# Varying a minibinder against a Pseudomonadaceae methyltransferase domain-containing protein

The target is a methyltransferase domain-containing protein from Pseudomonadaceae.

Target sequence: MQDQHFDDLSIRFAQKIYGSNKGAIRLAVLQADITEVVPQRPLRVLDIGAGLGHMALWLAQQGHQVTLVEPALAMLEAAQQRFRDAQCQATFIHADWQSFTEQHQQPYDLVLCHAVLEWLAQPSAILTALHRLTATDGWLSLAFYNKDGLILQNLRKH

Starting binder: MKIKIYINNLSLKVSKKPSAEDLILIVKEFSELAKKKNDDEKILKILKKFKKKDLDITFYKYDKNGKKRTYIDPDGKKVFVKSHDLN

Predicted structure:
């Protein structure tokens, strides 16, 4: 399992996606796409690798029941503070995706997995879990940056 | 299940629930596409492959600013679009 500076690289990548000018544009694109397909009723939402909680908070503010799963404690604590500042509630789980998906079998209406696949040695395993955890009539939102083909190399191992 | 996938400056939407194996294959094929300088012939070949599996895939290519400029429907027809698809 490759763990080369995951905490540092994950933080920089999340900030690049959501915190830069390109990240701000990508956040708006993700939000627009989700708004287009999400019904006007409360949904059960899973955010795997939730990072700083930007997408999760946006969905919680619309009345959805959001569960955030994040392995980096510092990022999860920052997300918790963001929710407190916004006076919003959610379920926060300090776990990696594998421990979570092994212990939780009920599907969600909307599953987000953003900026996760690029750090995994076996991306096919998480894709199988995401497929199971997305309800039959639900949506899966998957976003990642495939720099230098690393994700493709790991997919070829399976 | 309906899927929206973003890889680098590309995105795609699958309008029918795939199998878990087909989800993995979709991610693999479009990751290869995103890595390389792609052309329309390669995109169309991939879309046709999944159409044979009853998986309609719409392919989107964004410019550097994240606005859609081109989409290719499941039958391979190219459409130039303004940013209204982002709303």
């Amino acid at each position: 399992m490759q763990d080369q500076h995951f905490d540092d690289l994950s933080i920089r990548f999340a900030q690049k996606i959501y915190g830069s000018n390109k990240g701000a544009i990508r956040l708006a694109v993700l939000q627009a796409d989700i708004t287009e397909v999400v019904p006007q009723r409360p949904l059960r939402v899973l955010d795997i690798g939730a990072g700083l909680g930007h997408m999760a908070l946006w969905l919680a503010q619309q009345g959805h029941q959001v569960t955030l799963v994040e392995p980096a404690l510092a990022m999860l604590e920052a997300a918790q503070q963001r929710f407190r500042d916004a006076q919003c509630q959610a379920t926060f789980i300090h776990a990696d995706w594998q421990s979570f998906t092994e212990q939780h079998q009920q599907p969600y209406d909307l599953v987000l997995c953003h900026a996760v696949l690029e750090w995994l040695a076996q991306p096919s395993a998480i894709l199988t879990a995401l497929h199971r955890l997305t309800a039959t009539d639900g949506w899966l939102s998957l976003a990642f940056y495939n720099k230098d083909g690393l994700i493709l190399q790991n997919l070829r191992k399976h | 299940m309906k899927i929206k996938i973003y890889i680098n400056n590309l995105s795609l939407k699958v309008s029918k629930k795939p199998s878990a194996e087909d989800l993995i294959l979709i991610v693999k094929e479009f990751s290869e596409l995103a890595k390389k300088k792609n052309d329309d012939e390669k995109i169309l070949k991939i879309l046709k492959k999944f159409k044979k599996k009853d998986l309609d895939i719409t392919f989107y290519k964004y410019d550097k600013n994240g606005k859609k400029r081109t989409y290719i429907d499941p039958d391979g027809k190219k459409v130039f679009v303004k940013s209204h698809d982002l709303n």

All structures and binding outcomes described here are computed predictions, not measurements.

## 1. Binder positions 27, 62 and 68

V27→I + Y62→R + K68→R ranks level with the starting design, which remains the current lead. The larger I27 keeps the target's L127 and F144 and also reaches L142 and L155. R62 trades contact with target V29 for a salt bridge to D33, while R68 pairs with D33 and E36. Together, these additions bring no predicted advantage.

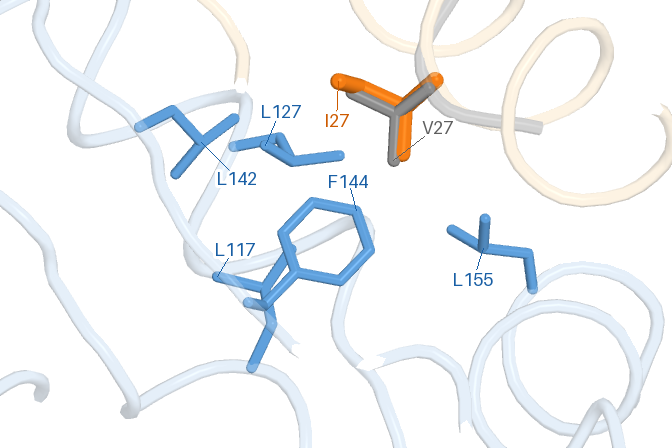
V27→I near target L127, L142, F144 and L155, with the old side chain gray, the new one orange and target residues blue. Only one of the repeated predictions is pictured each time, with dashes for its possible hydrogen bonds; only those that persist from model to model count as bonds in the text.

## 2. Binder position 4

K4→H leaves the ranking essentially unchanged and is not kept. Histidine rests against target D33 without lysine's salt bridge, and the backbone hydrogen bonds to target L140 and L142 persist. The salt bridge seems dispensable, although a new one between binder K13 and target E36 may compensate.

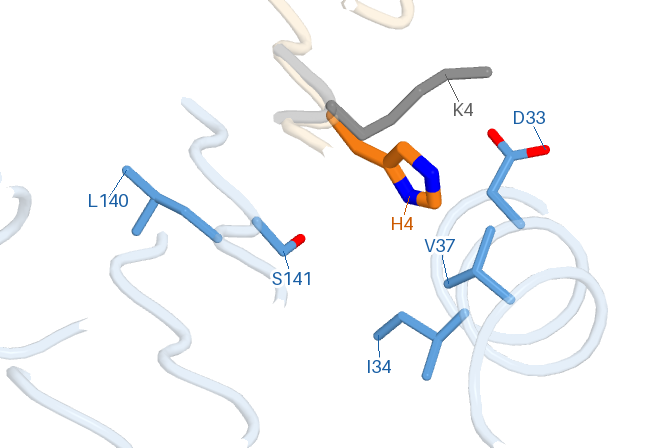
K4→H beside target D33, I34, V37 and S141.

## 3. Binder positions 9, 13 and 34

N9→Y + K13→L + A34→S ranks lower than the current lead. Position 9 makes no lasting contact with either side chain, and S34 only grazes target N146. L13 loses lysine's contact with target W139, and binder A20 loses its backbone hydrogen bond to H131. These losses may explain the decline, but no substitution can be singled out.

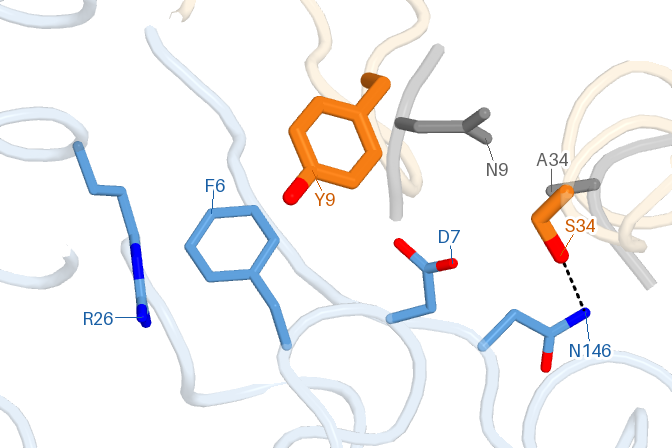
N9→Y and A34→S, with target F6, D7, R26 and N146.

## 4. Binder position 4

With K4→R, the ranking holds steady and the current lead stays. Arginine forms salt bridges with target E36 as well as D33, and retains the backbone pairing. Elsewhere, binder K35 comes near the like-charged target R156. As histidine also ties, charge pairing at position 4 appears to matter little.

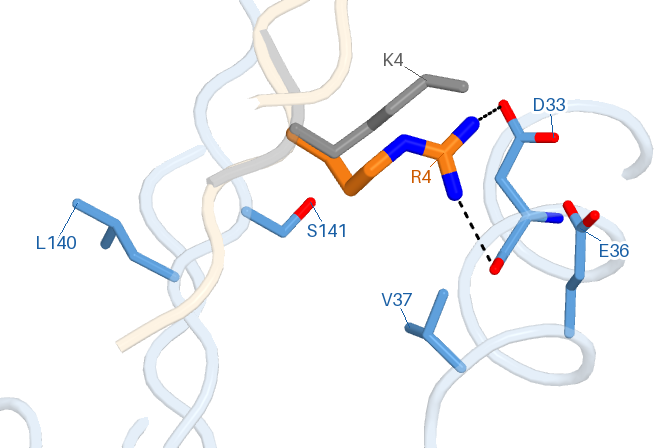
K4→R near target D33, E36 and V37.

## 5. Binder positions 3, 27 and 31

I3→R + V27→I + S31→M ranks far lower. In the binder's first strand, I3 lies against target L140, whereas R3 finds no stable partner. M31 meets target L117 and F144 but gives up a hydrogen bond to N146, and I27 exchanges F144 for L142. The binder moves, and its M1 loses its hold around target T136.

A charge facing a nonpolar surface is a plausible cause, as is the bulk of methionine. V27→I is less suspect, since variant 1 tolerates it.

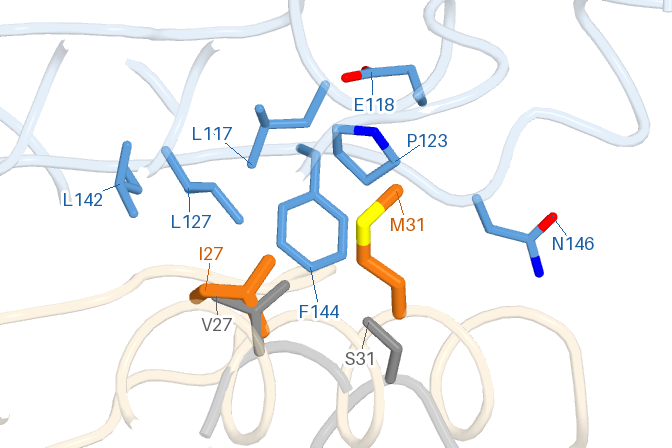
V27→I and S31→M among target L117, L127, L142, F144 and N146.

## 6. Binder position 6

Y6→L ranks higher and becomes the current lead. Tyrosine contacts target L30, D33 and A143 and hydrogen-bonds to D33. Leucine keeps L30, A143 and the backbone bonds to L142 and F144, while adding R26 and V29 on the target helix. Binder S11 now hydrogen-bonds to D33, and binder K4 gains a salt bridge to E36.

The likely explanation is shape: a branched aliphatic side chain fits this largely nonpolar space between helix and strand better than a long, flat ring.

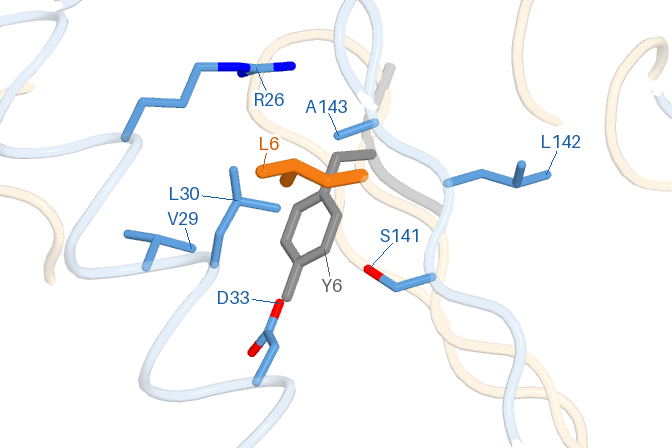
Y6→L among target R26, V29, L30, D33 and A143.

## 7. Binder positions 5, 6 and 11

Against the new lead, I5→T + L6→V + S11→T ranks lower. The shorter V6 retains target L30 and A143 but no longer reaches R26 or V29, and binder N8 loses its bond to R26. T5 still touches target L142, now bringing a hydroxyl to a hydrophobic neighbour. T11 preserves the hydrogen bond to D33. Poorer nonpolar packing at 5, 6 or both probably accounts for the drop.

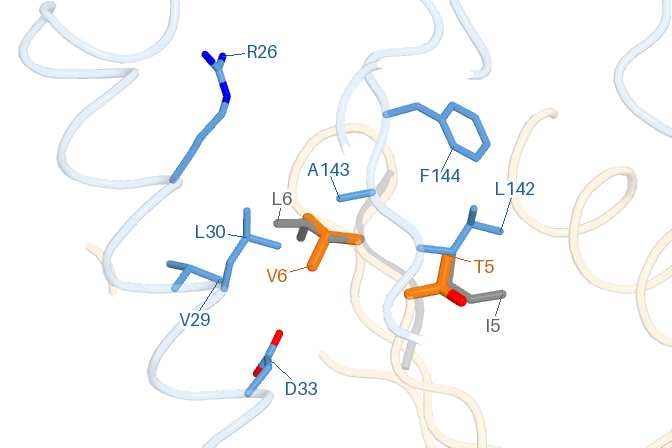
L6→V and I5→T near target R26, V29, L30, L142 and A143.

## 8. Binder positions 8, 18 and 35

A lower rank follows N8→M + P18→N + K35→I. N8, just beyond the first strand, hydrogen-bonds to target R26, F144 and N146; methionine keeps only the F144 bond and leans against that residue. N18 still bonds to target H131, and position 35 remains marginal. The binder settles differently, losing the backbone bond from its K2 to target L140 and the salt bridge from its K4 to D33. N8 may help hold the strand in place, though this variant does not isolate its role.

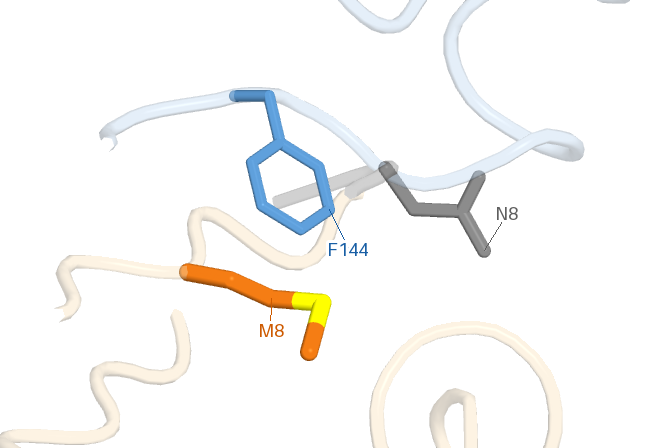
N8→M beside target F144, with the old binder overlaid on the new pose.

## 9. Binder position 3

I3→L ranks alongside the current lead and is not adopted. In that lead, isoleucine only brushes target W139 and L140, whereas leucine sits against L140 and L142. Either aliphatic shape seems adequate here.

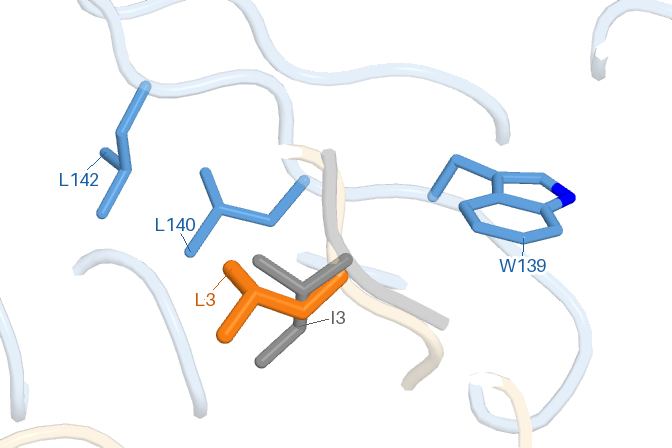
I3→L near target W139, L140 and L142.

## 10. Binder positions 4, 23 and 27

K4→L + L23→D + V27→I ranks far lower. L4 gives up the salt bridges to target D33 and E36 but gains I34 and S141. In the binder's helix, L23 covers target L127 and L140, whereas aspartate leaves both and hydrogen-bonds to H131. I27 again swaps F144 for L142, and binder N8 loses its bonds to R26 and N146.

L23→D is the likeliest culprit, because a carboxylate is costly to bury and cannot replace leucine's hydrophobic contacts.

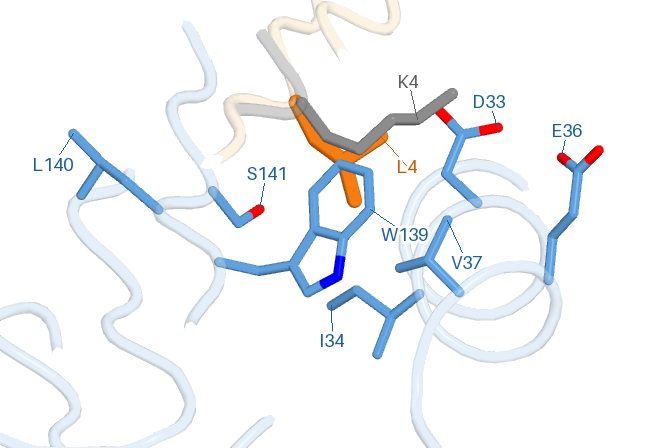
K4→L among target D33, I34, V37, W139 and S141.

## 11. Binder position 18

P18→K on its own ranks lower. The backbone of this loop proline hydrogen-bonds to target H131, while lysine makes no persistent contact. A new bond from binder Y60 to target E36 does not make up the difference. Proline's rigidity probably positions the loop, which would also fit the decline of the variant carrying N18.

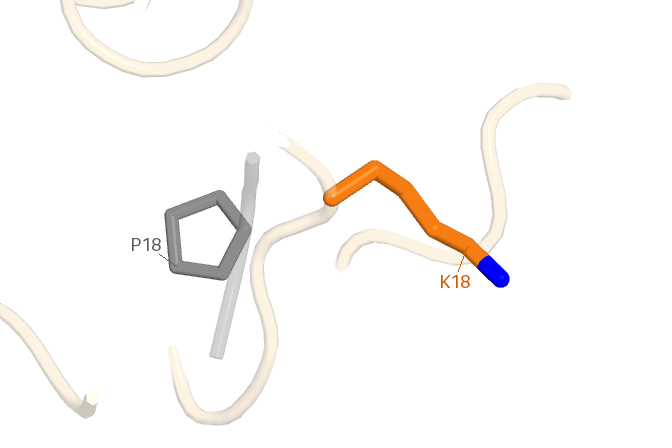
P18→K, with no target residue close enough to be drawn.

## 12. Binder positions 20, 23 and 28

The combination A20→D + L23→M + K28→L ranks lower. D20 replaces alanine's close contact with target H131 by a hydrogen bond. M23 keeps target L127 and adds H131 but loses L140. L28 reaches target L155 and R156, where the lead's lysine is unengaged. The peripheral gains apparently fail to offset the disturbance at 20 and 23.

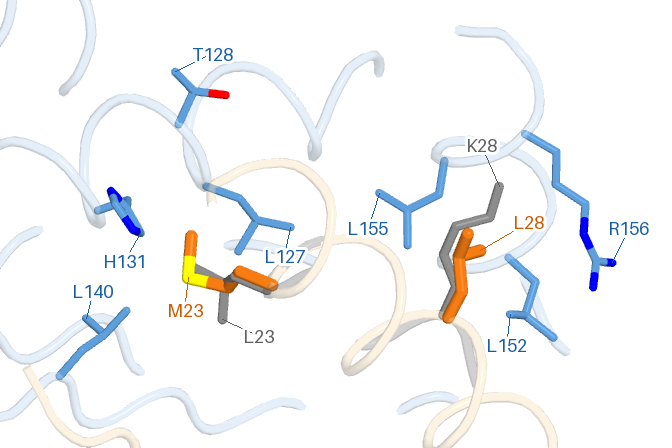
L23→M and K28→L, with target L127, H131, L140, L155 and R156.

## 13. Binder positions 4, 7 and 81

K4→L + I7→V + V81→F ranks higher, and all three substitutions pass into the current lead. L4 drops lysine's salt bridges and lies against target I34, V37 and S141, with its backbone bonds intact. Binder K13 takes over the pairing with target D33, and binder I3 settles against L140. V7 touches target F144 as isoleucine does, while position 81 stays out of contact.

Nonpolar packing at 4, with a neighbouring lysine serving the acid, is a reasonable explanation, but the other substitutions may contribute. The result also suggests that K4→L is not the main liability in variant 10.

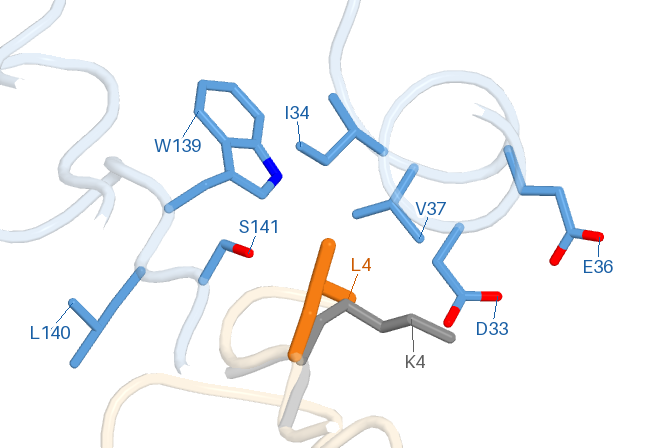
K4→L beside target D33, I34, V37 and S141.

## 14. Binder position 8

N8→D makes no appreciable difference to the ranking, so asparagine stays. Aspartate reproduces the hydrogen bonds to target R26, F144 and N146 and the contact with Y145. Compact, polar shape appears to count for more here than charge.

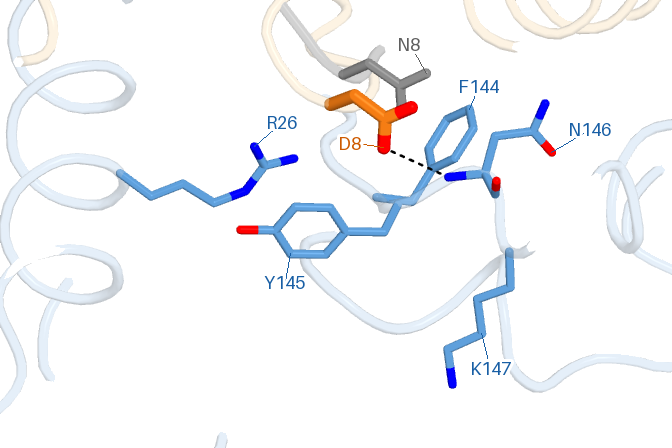
N8→D near target R26, F144, Y145 and N146.

## 15. Binder position 31

S31→T ties with the current lead and is not carried forward. Threonine keeps the backbone hydrogen bond with target N146 and adds some packing against that residue. Its extra methyl group is accommodated without predicted benefit.

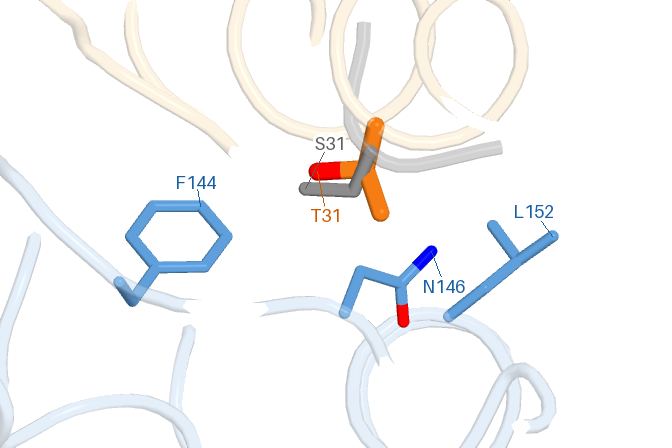
S31→T near target F144, N146 and L152.

## What the target wants from a binder

The best design overall is variant 13, which ranks higher than the start and has a confidently predicted interface. It carries K4→L + Y6→L + I7→V + V81→F.

Final binder: MKILILVNNLSLKVSKKPSAEDLILIVKEFSELAKKKNDDEKILKILKKFKKKDLDITFYKYDKNGKKRTYIDPDGKKVFFKSHDLN

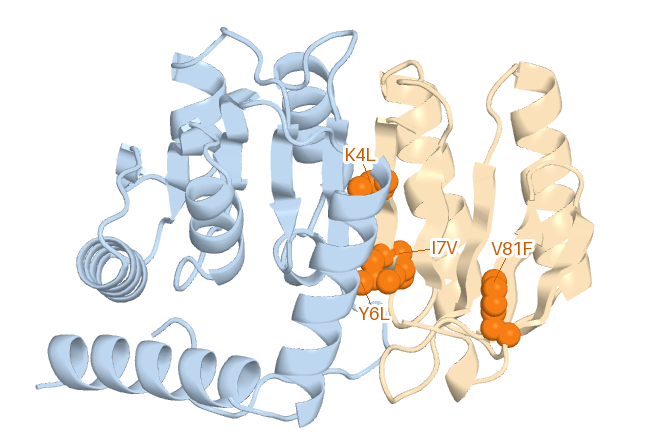
The final complex, with the target pale blue, the binder pale orange and side chains that differ from the start shown as orange spheres.

The predictions favor a binder strand that pairs, backbone to backbone, with target L140, L142 and F144, and carries nonpolar side chains on both faces. On one face, leucine at binder position 6 fits against target R26, V29, L30 and A143, the only gain traced to a single substitution. Leucine at 4 meets target I34 and V37, though lysine, arginine and histidine are tolerated. On the other face, aliphatic residues at 3, 5 and 7 join binder L23, I24 and V27 in covering target L127, L140, L142 and F144.

Around this core, the predictions favor asparagine or aspartate at binder position 8, proline at 18, and serine or threonine at 31. Binder S11 and K13 supply polar partners for target D33 and E36, but adding salt bridges to these acids brings no predicted gain.

Replacing P18 with lysine is best avoided. Evidence from combined substitutions also argues against charge at binder positions 3, 20 or 23, smaller side chains at 5 and 6, and methionine at 8, 23 or 31.